# A nanobody against a FeoA family protein

The target, a FeoA family protein from Eubacteriales: MLILKTLTDIPVKNTATVEDLLFNGNLRERMLALGVTRGASIKVVRKGPKGNLTIYNIRGTKIALRSEESNLIIVSDN

The starting binder, a nanobody: EVQLVESGGGVVQPGGSLRLSCVASRIDFSRSWMAWYRQTPGNQRDWLATIKDDGDTEYADSVKGRFTVSRDNAKNTVYLQMNSLRPEDTALYYCRDLRIDYWGQGTLVTVSS

This is the structural model for those sequences.
């Protein structure tokens, strides 16, 4: 059984697989262009200094996302 | 046979309200994440709102403050309360089970004076 989480729920140094994106329009297209696509593996690298940004690695690229963005990325644990 | 059946759509004047229902059968509804989408002809389905199994919600900016998603696990039903409706809210509205990636058939909402 598939257990869904948001990317925000994944601990630092852990990896998750993208299952869906809850974005529309230009923001959705920007996420897709960054490689945040269904089936992609994302590693949580570290939290930012203020705690509302988190650094992720997807396909060798580091991407900073706010929690309001990470909450809209549906994932499953690896 | 999984079923998701939307209802409650109709014609309403601008500024009006509607409450949509989506009744699920043959799914593990208490563990489900349910979402509402809408679609106009020739366009992709736009995400509107999600409600997790624990009751946490998220909303698209375009509907935040006007739409409220809720669930009743005893009735296997998810609701979308739509207030302050505008002509641009005219669309076919779908519910979706995100865990199994299953879509309902949709219910039509028309906002017209």
């Amino acid at each position: 059984m598939l257990i869904l989480k948001t990317l925000t729920d994944i601990p630092v140094k852990n990896t998750a697989t993208v299952e869906d994106l809850l974005f529309n329009g230009n923001l959705r297209e920007r996420m897709l262009a960054l490689g945040v696509t269904r089936g992609a593996s994302i590693k949580v690298v570290r939290k930012g200094p203020k705690g509302n940004l988190t650094i992720y690695n997807i396909r060798g690229t580091k991407i900073a996302l706010r929690s309001e963005e990470s909450n809209l990325i549906i994932v499953s644990d690896n | 046979e999984v079923q998701l059946v939307e209802s409650g759509g109709g014609v309403v004047q601008p500024g009006g309200s509607l409450r949509l229902s989506c009744v699920a059968s043959r799914i593990d509804f208490s563990r489900s994440w349910m979402a509402w989408y809408r679609q106009t002809p020739g366009n992709q389905r736009d995400w509107l709102a999600t409600i997790k199994d624990d009751g946490d919600t998220e909303y698209a900016d375009s509907v935040k403050g006007r739409f409220t998603v809720s669930r009743d696990n005893a009735k296997n039903t998810v609701y979308l309360q739509m207030n302050s409706l505008r002509p641009e809210d005219t669309a076919l509205y779908y519910c979706r089970d995100l865990r199994i990636d299953y879509w309902g058939q949709g219910t039509l909402v028309t906002v017209s004076s």

The site is largely made of loops. It takes in the target's N-terminal stretch (M1, L2, L4, K5 and T6) and its loop residues L22, N24 and R38, along with D20 and I74 on strands and N71 and L72 in a helix. It therefore offers hydrophobic surface alongside charges of both signs.

The nanobody, numbered sequentially rather than by an antibody scheme, meets this site with its three CDR loops and part of its framework. In CDR1, R31 lies against target M1, and W33 covers target L4, K5, T6 and I74. Framework D46 rests on target N24, while W47 contacts target L22 and L72 and makes a backbone hydrogen bond with target N24. E58 in CDR2 also meets target L72. In CDR3, R96 and D101 form salt bridges with target D20 and R38, respectively.

Every structure and outcome here is a model's prediction of the interface, not a laboratory measurement. All mutations are in the binder, and each variant is compared with the baseline, the best design up to that point.

## 1. L98F and R99F

Two neighbors in CDR3 become phenylalanine. L98 only grazes target L4, and R99 brushes target M1, L2 and L4.

The predicted effect on affinity is strongly detrimental, and the variant has no reliable placement on the target. Adjacent aromatic rings may be too bulky here, or the loop may need its arginine; the two mutations cannot be separated.

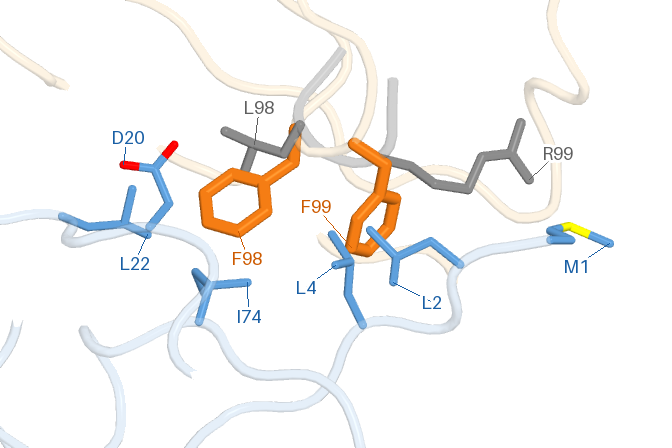
L98F and R99F laid onto the baseline pose beside target M1, L2, L4, D20, L22 and I74, with old side chains gray, new ones orange and target residues blue. These views use one predicted model apiece and draw its polar contacts as dashes; the description keeps to bonds found in a majority of the models.

## 2. W33F

The CDR1 tryptophan that covers target L4, K5, T6 and I74 gives way to a smaller aromatic residue.

In this baseline, W33F seems highly unfavorable to predicted binding. No dependable pose emerges. Phenylalanine offers less surface than tryptophan, a loss the starting interface may be unable to absorb.

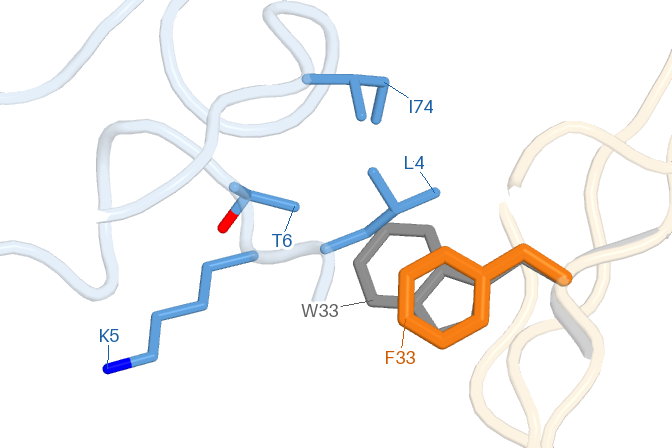
W33F laid onto the baseline pose, with target L4, K5, T6 and I74.

## 3. R99K

R99, in light contact with target M1, L2 and L4, becomes lysine and keeps its positive charge.

The variant's modelled grip on the target loosens sharply, and its position becomes uncertain. Charge alone is evidently insufficient in this design. Arginine's reach or its broad hydrogen-bonding tip may matter, although such faint contacts hardly account for the size of the loss.

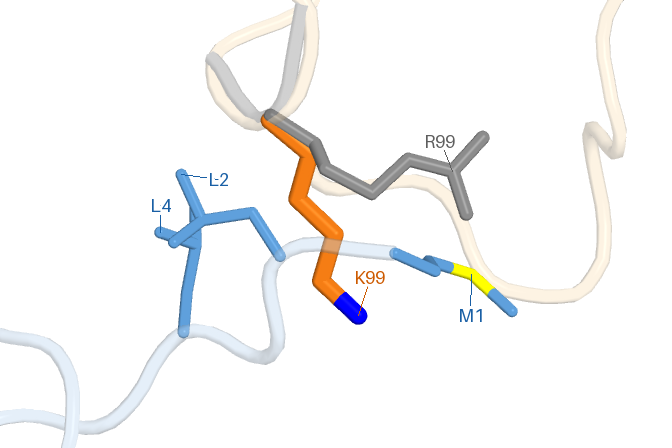
R99K laid onto the baseline pose, with target M1, L2 and L4.

## 4. R99E

The same arginine, at the edge of the target's N-terminal stretch, is replaced by negatively charged glutamate.

There is reason to expect that R99E makes binding much weaker. The model cannot place the variant with confidence. Since lysine also fares badly, the loss of arginine itself is a simpler explanation than the reversal of charge.

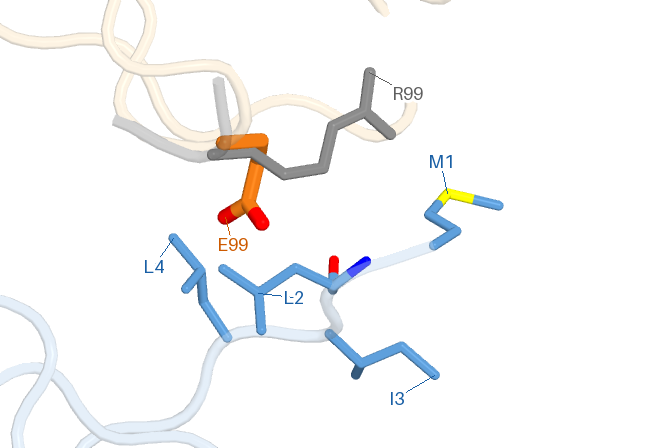
R99E laid onto the baseline pose, with target M1, L2, I3 and L4.

## 5. R96L

R96 in CDR3 forms a salt bridge with target D20 while lying near the like charge of target R38. It becomes leucine.

For this variant, predicted affinity falls steeply, and no convincing complex forms. Leucine removes any repulsion from target R38 but gives target D20 no partner, which suggests that the salt bridge is worth more than the repulsion costs.

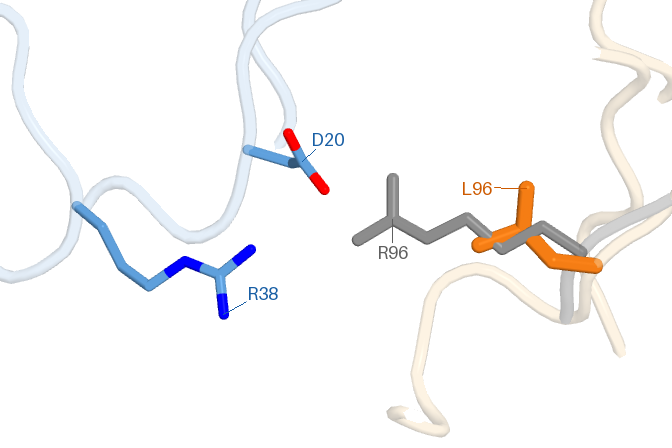
R96L laid onto the baseline pose, with target D20 and R38.

## 6. K52R and L98R

Arginine replaces both K52 in CDR2, which skims target T6 and D9, and L98, which skims target L4.

Next to the baseline, the variant is predicted to bind far worse. Its pose is unresolved. A charge at position 98 could be costly beside the target's hydrophobic residues, but either mutation might be responsible.

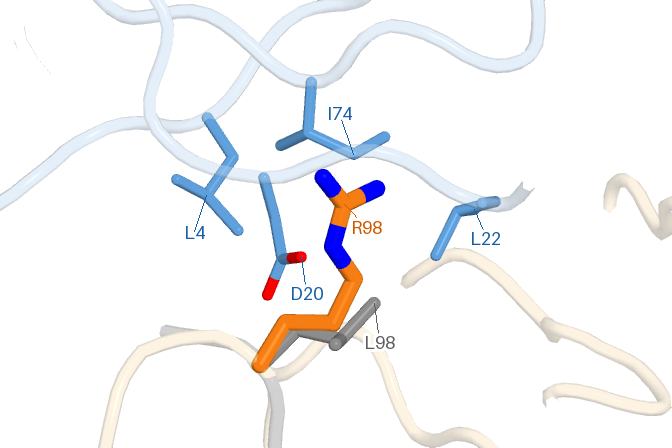
L98R, one of the two mutations, laid onto the baseline pose with target L4, D20, L22 and I74.

## 7. K52P

K52, with its marginal contacts to target T6 and D9, becomes proline.

The expected effect on affinity is severely detrimental, leaving no trustworthy pose. Proline removes a positive charge near target D9 and constrains the backbone, so it may distort CDR2 as well as change its chemistry.

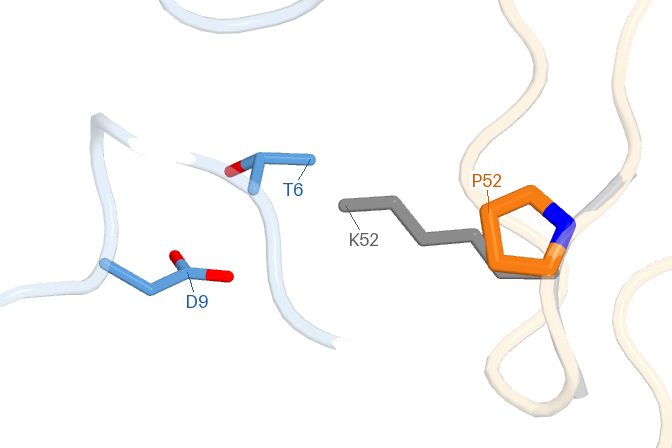
K52P laid onto the baseline pose, with target T6 and D9.

## 8. R96K and D101N

Both CDR3 salt bridges are altered. R96, paired with target D20, becomes lysine, and D101, paired with target R38, becomes neutral asparagine.

Placed in the baseline, the pair appears very unfavorable to modelled binding. The nanobody finds no settled position. Conservative as they look, these mutations shorten one charged side chain and neutralize the other, and either could undo the charge pairing.

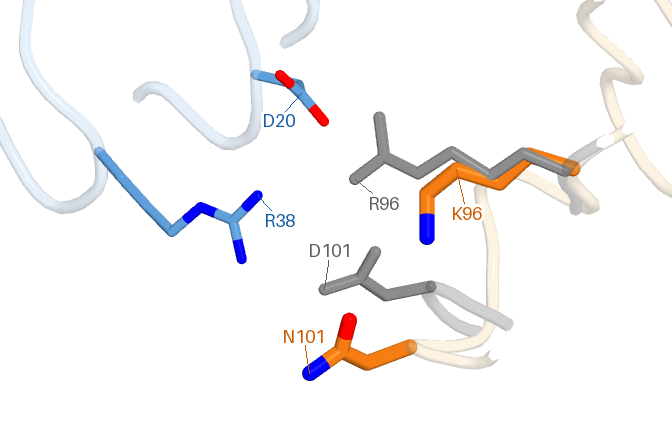
R96K and D101N laid onto the baseline pose, with target D20 and R38.

## 9. K52R

The lysine that brushes target T6 and D9 becomes arginine, this time on its own.

The predicted grip loosens greatly, again without a credible pose. The slight contacts of K52 do not explain this. The result does show that K52R alone could account for the loss in variant 6, so that variant says little about L98R.

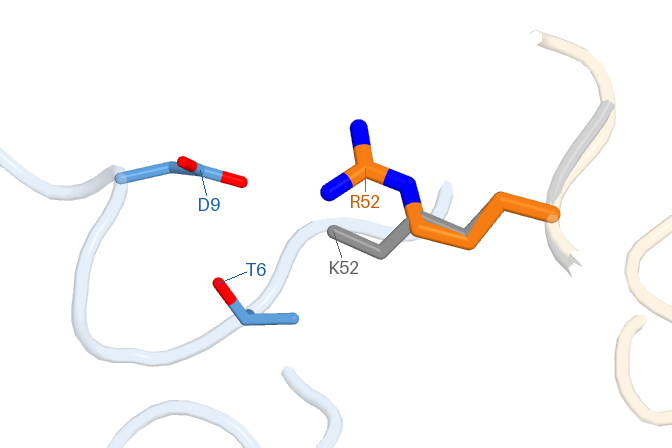
K52R laid onto the baseline pose, with target T6 and D9.

## 10. D56G

D56 lies in CDR2 and makes no consistent contact with the target. Glycine removes its side chain.

D56G is expected to make binding stronger, and the variant becomes the baseline. G56 likewise stays clear of the target, but binder R99 gains a hydrogen bond to the backbone of target L2. The benefit is presumably indirect: glycine may ease the CDR2 turn, or the binder may profit from shedding a negative charge.

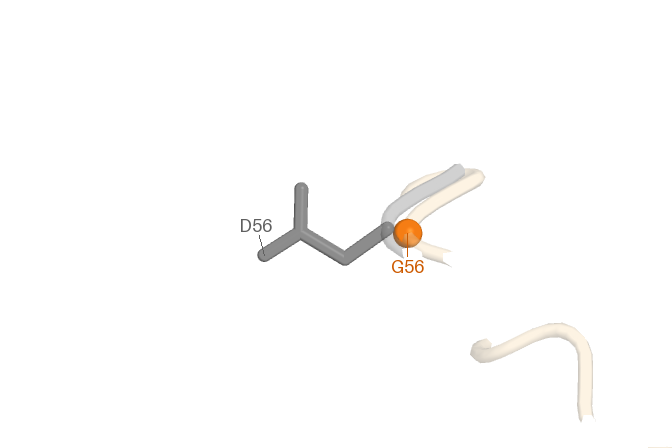
D56G, with no target residue near enough to be drawn.

## 11. R96N

In the baseline, which now carries G56, R96 still pairs with target D20 close to target R38. It becomes asparagine.

Computed affinity falls far below that of the baseline. The short, neutral N96 has no lasting contact with the target, and the salt bridge from binder D101 to target R38 disappears too. The two bridges may work as a unit, with R96 helping to hold CDR3 in position.

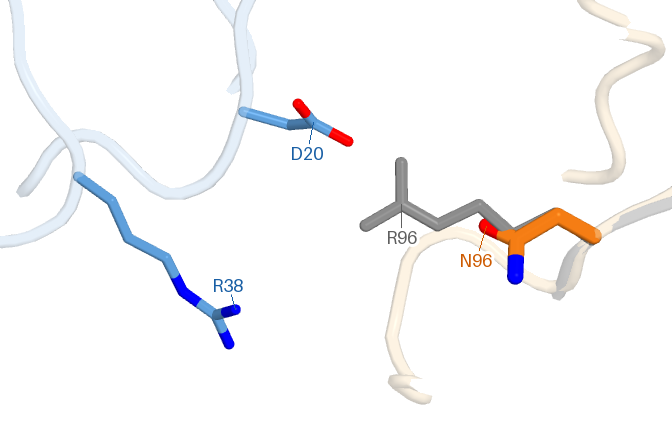
R96N, with target D20 and R38.

## 12. E58V and L98M

E58, which rests on target L72, becomes valine. L98, which only grazes target L4 and D20, becomes methionine.

Next to the baseline, this variant is predicted to bind better, and both mutations are carried forward. M98 settles against target D20, L22 and I74, whereas V58 makes only slight contact with target L72. Binder R99 loses its hydrogen bond to target L2, so that bond is apparently dispensable.

Flexible methionine may fit the surface more closely, and valine removes a charge from beside a target leucine. Neither mutation can be credited alone.

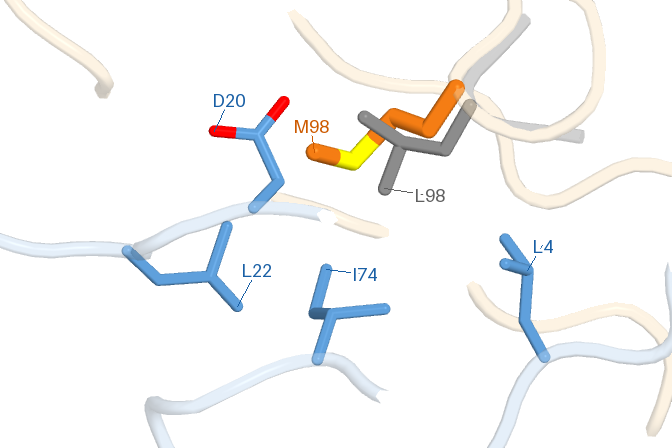
L98M, one of the two mutations, with target L4, D20, L22 and I74.

## 13. W33F

Phenylalanine again replaces the tryptophan over target L4, K5, T6 and I74, now in a baseline carrying G56, V58 and M98.

Essentially no effect on affinity is expected, and the baseline keeps W33. F33 contacts target L4, K5 and I74 but gives up T6, and binder M98 loses target I74. In exchange, binder W47 and V58 press against target L72, and binder R99 against target L4.

The contrast with variant 2 suggests that a better-supported interface can adjust to a mutation that a more fragile one cannot tolerate.

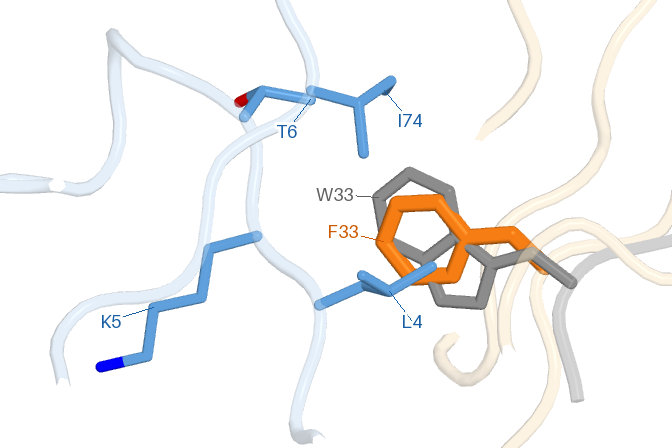
W33F, with target L4, K5, T6 and I74.

## 14. W33M and D101Q

Methionine replaces W33 over target L4, K5, T6 and I74, and glutamine replaces D101, the partner of target R38.

The combination seems unfavorable to predicted binding. M33 keeps target L4, K5 and I74, but Q101 merely brushes target R38, and binder M98 comes away from target L22 and I74.

New contacts do not make up the difference, although binder R31 reaches target I3, binder W47 meets target L72, and binder K52 forms a salt bridge with target D9. The missing ring, the broken bridge to target R38, or both may be the cause.

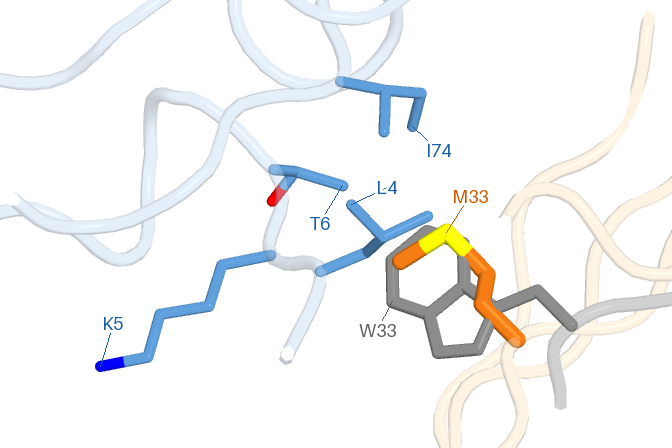
W33M, one of the two mutations, with target L4, K5, T6 and I74.

## 15. K52R and R96H

K52, now in faint contact with target T6 and N71, becomes arginine. R96, bridged to target D20, becomes histidine.

The variant's computed grip loosens, and the baseline stands. R52 only skims target T6 and D9, while H96 grazes target D20 without a salt bridge. Histidine is shorter than arginine and mostly uncharged at neutral pH, so it is a plausible cause, but K52R has also been unfavorable alone.

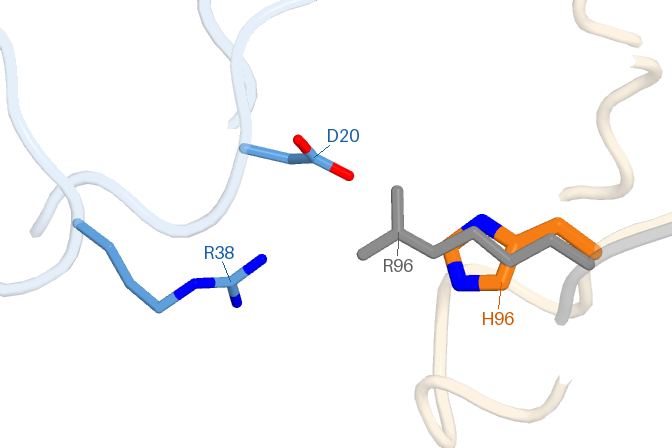
R96H, one of the two mutations, with target D20 and R38.

## 16. R31T and M98L

R31, lying against target M1, becomes threonine. M98, which contacts target D20, L22 and I74, reverts to leucine.

Binding is expected to be neither appreciably stronger nor weaker, and neither mutation is kept. T31 still meets target M1. L98 touches target L4, D20, L22 and I74 only lightly, while binder W47 gains contact with target L72.

Unless the two mutations offset each other, neither R31 nor M98 is essential. This cautions against assigning the gain in variant 12 to methionine.

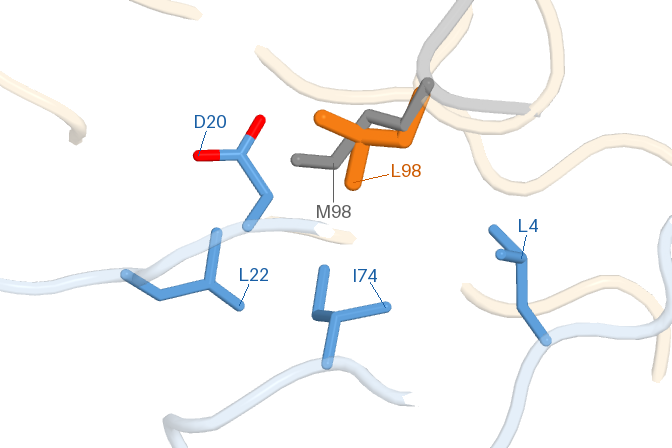
M98L, one of the two mutations, with target L4, D20, L22 and I74.

## 17. V58L

V58 in CDR2 only just reaches target L72. Leucine lengthens the side chain by a carbon.

For V58L, predicted affinity rises, and the variant becomes the baseline. L58 now sits snugly against target L72, as does binder W47. Glutamate also reached this residue but carried a charge, while valine is nonpolar but short. Leucine probably suits the position because it combines reach with a hydrophobic surface.

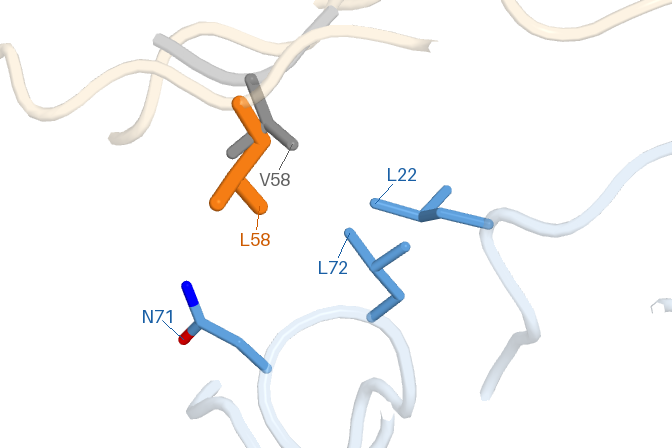
V58L, with target L22, N71 and L72.

## 18. W33Q and R96G

W33, spread over target L4, K5, T6 and I74, becomes glutamine. R96, the partner of target D20, becomes glycine.

Next to the baseline, the variant is modelled to bind far worse, with no reliable pose. A polar side chain is likely a poor cover for target L4 and I74, and glycine cannot form a salt bridge. Earlier results at position 96 suggest that losing the arginine could be enough by itself.

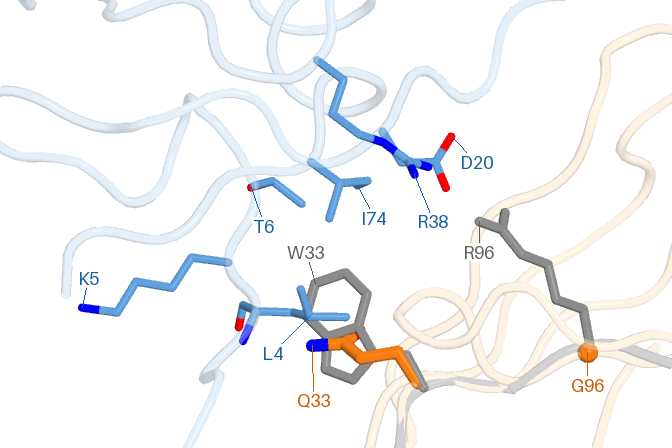
W33Q and R96G laid onto the baseline pose, with target L4, K5, T6, D20, R38 and I74.

## 19. R99K and D101L

R99, which brushes target M1, L2 and L4, becomes lysine. D101, bridged to target R38, becomes leucine.

The predicted effect on affinity is detrimental, so the baseline is retained. K99 lies against target L2 and L4 and hydrogen-bonds to the backbone of target L2. L101, however, makes no steady contact, and binder M98 loses target L22. The broken salt bridge is a likely cost, though R99K was unfavorable in the starting design and may contribute despite its closer contacts.

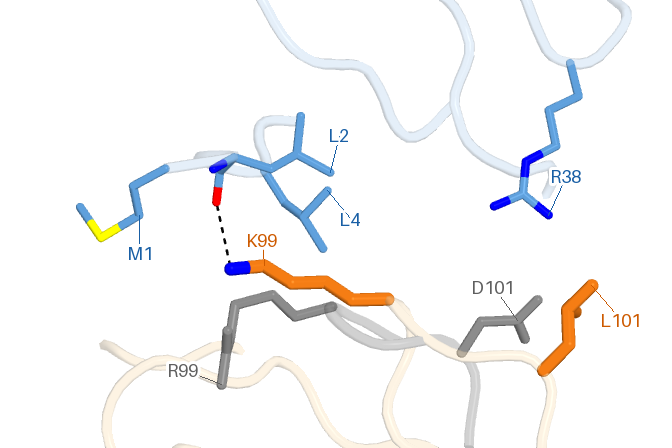
R99K and D101L, with target M1, L2, L4 and R38.

## The best design

Variant 17 is the best overall, differing from the start by D56G, E58L and L98M. It is predicted to bind far better than the starting nanobody, and its interface is modelled with confidence.

Its sequence: EVQLVESGGGVVQPGGSLRLSCVASRIDFSRSWMAWYRQTPGNQRDWLATIKDDGGTLYADSVKGRFTVSRDNAKNTVYLQMNSLRPEDTALYYCRDMRIDYWGQGTLVTVSS

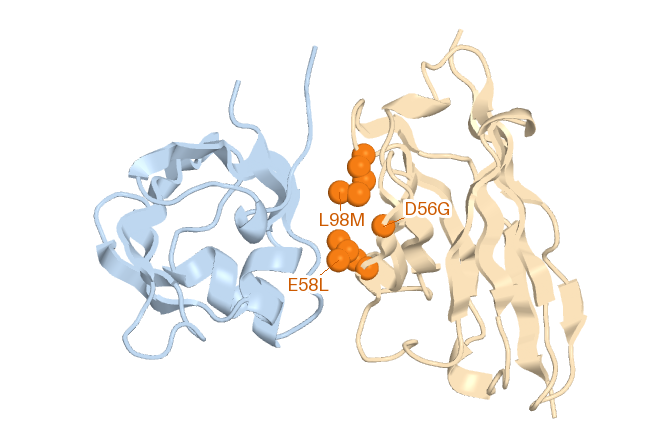
The final complex, with the target pale blue, the binder pale orange and the side chains that differ from the start as orange spheres.

## What this target wants from a binder

The predictions favor complementary charges facing target D20 and R38, supplied by binder R96 and D101. Every variant that replaces either one fares worse. The evidence is firmest for R96, since D101 changes only alongside other mutations.

They also favor covering the target's hydrophobic residues closely. Binder position 33 suits an aromatic ring over target L4, K5 and I74, with tryptophan safer than phenylalanine. Position 58 suits leucine, which is long enough to reach target L72. Methionine at position 98 fits against target D20, L22 and I74, although its advantage over leucine is unproven. Framework D46 and W47 hold target N24, with W47 also covering target L22 and L72, but neither is tested by mutation.

Away from the contacts, the predictions prefer glycine to aspartate at binder position 56. They argue against removing either salt bridge, and against assuming that lightly engaged residues such as binder K52 and R99 are free to change. At those positions, even an exchange between lysine and arginine is predicted to be costly in the starting design.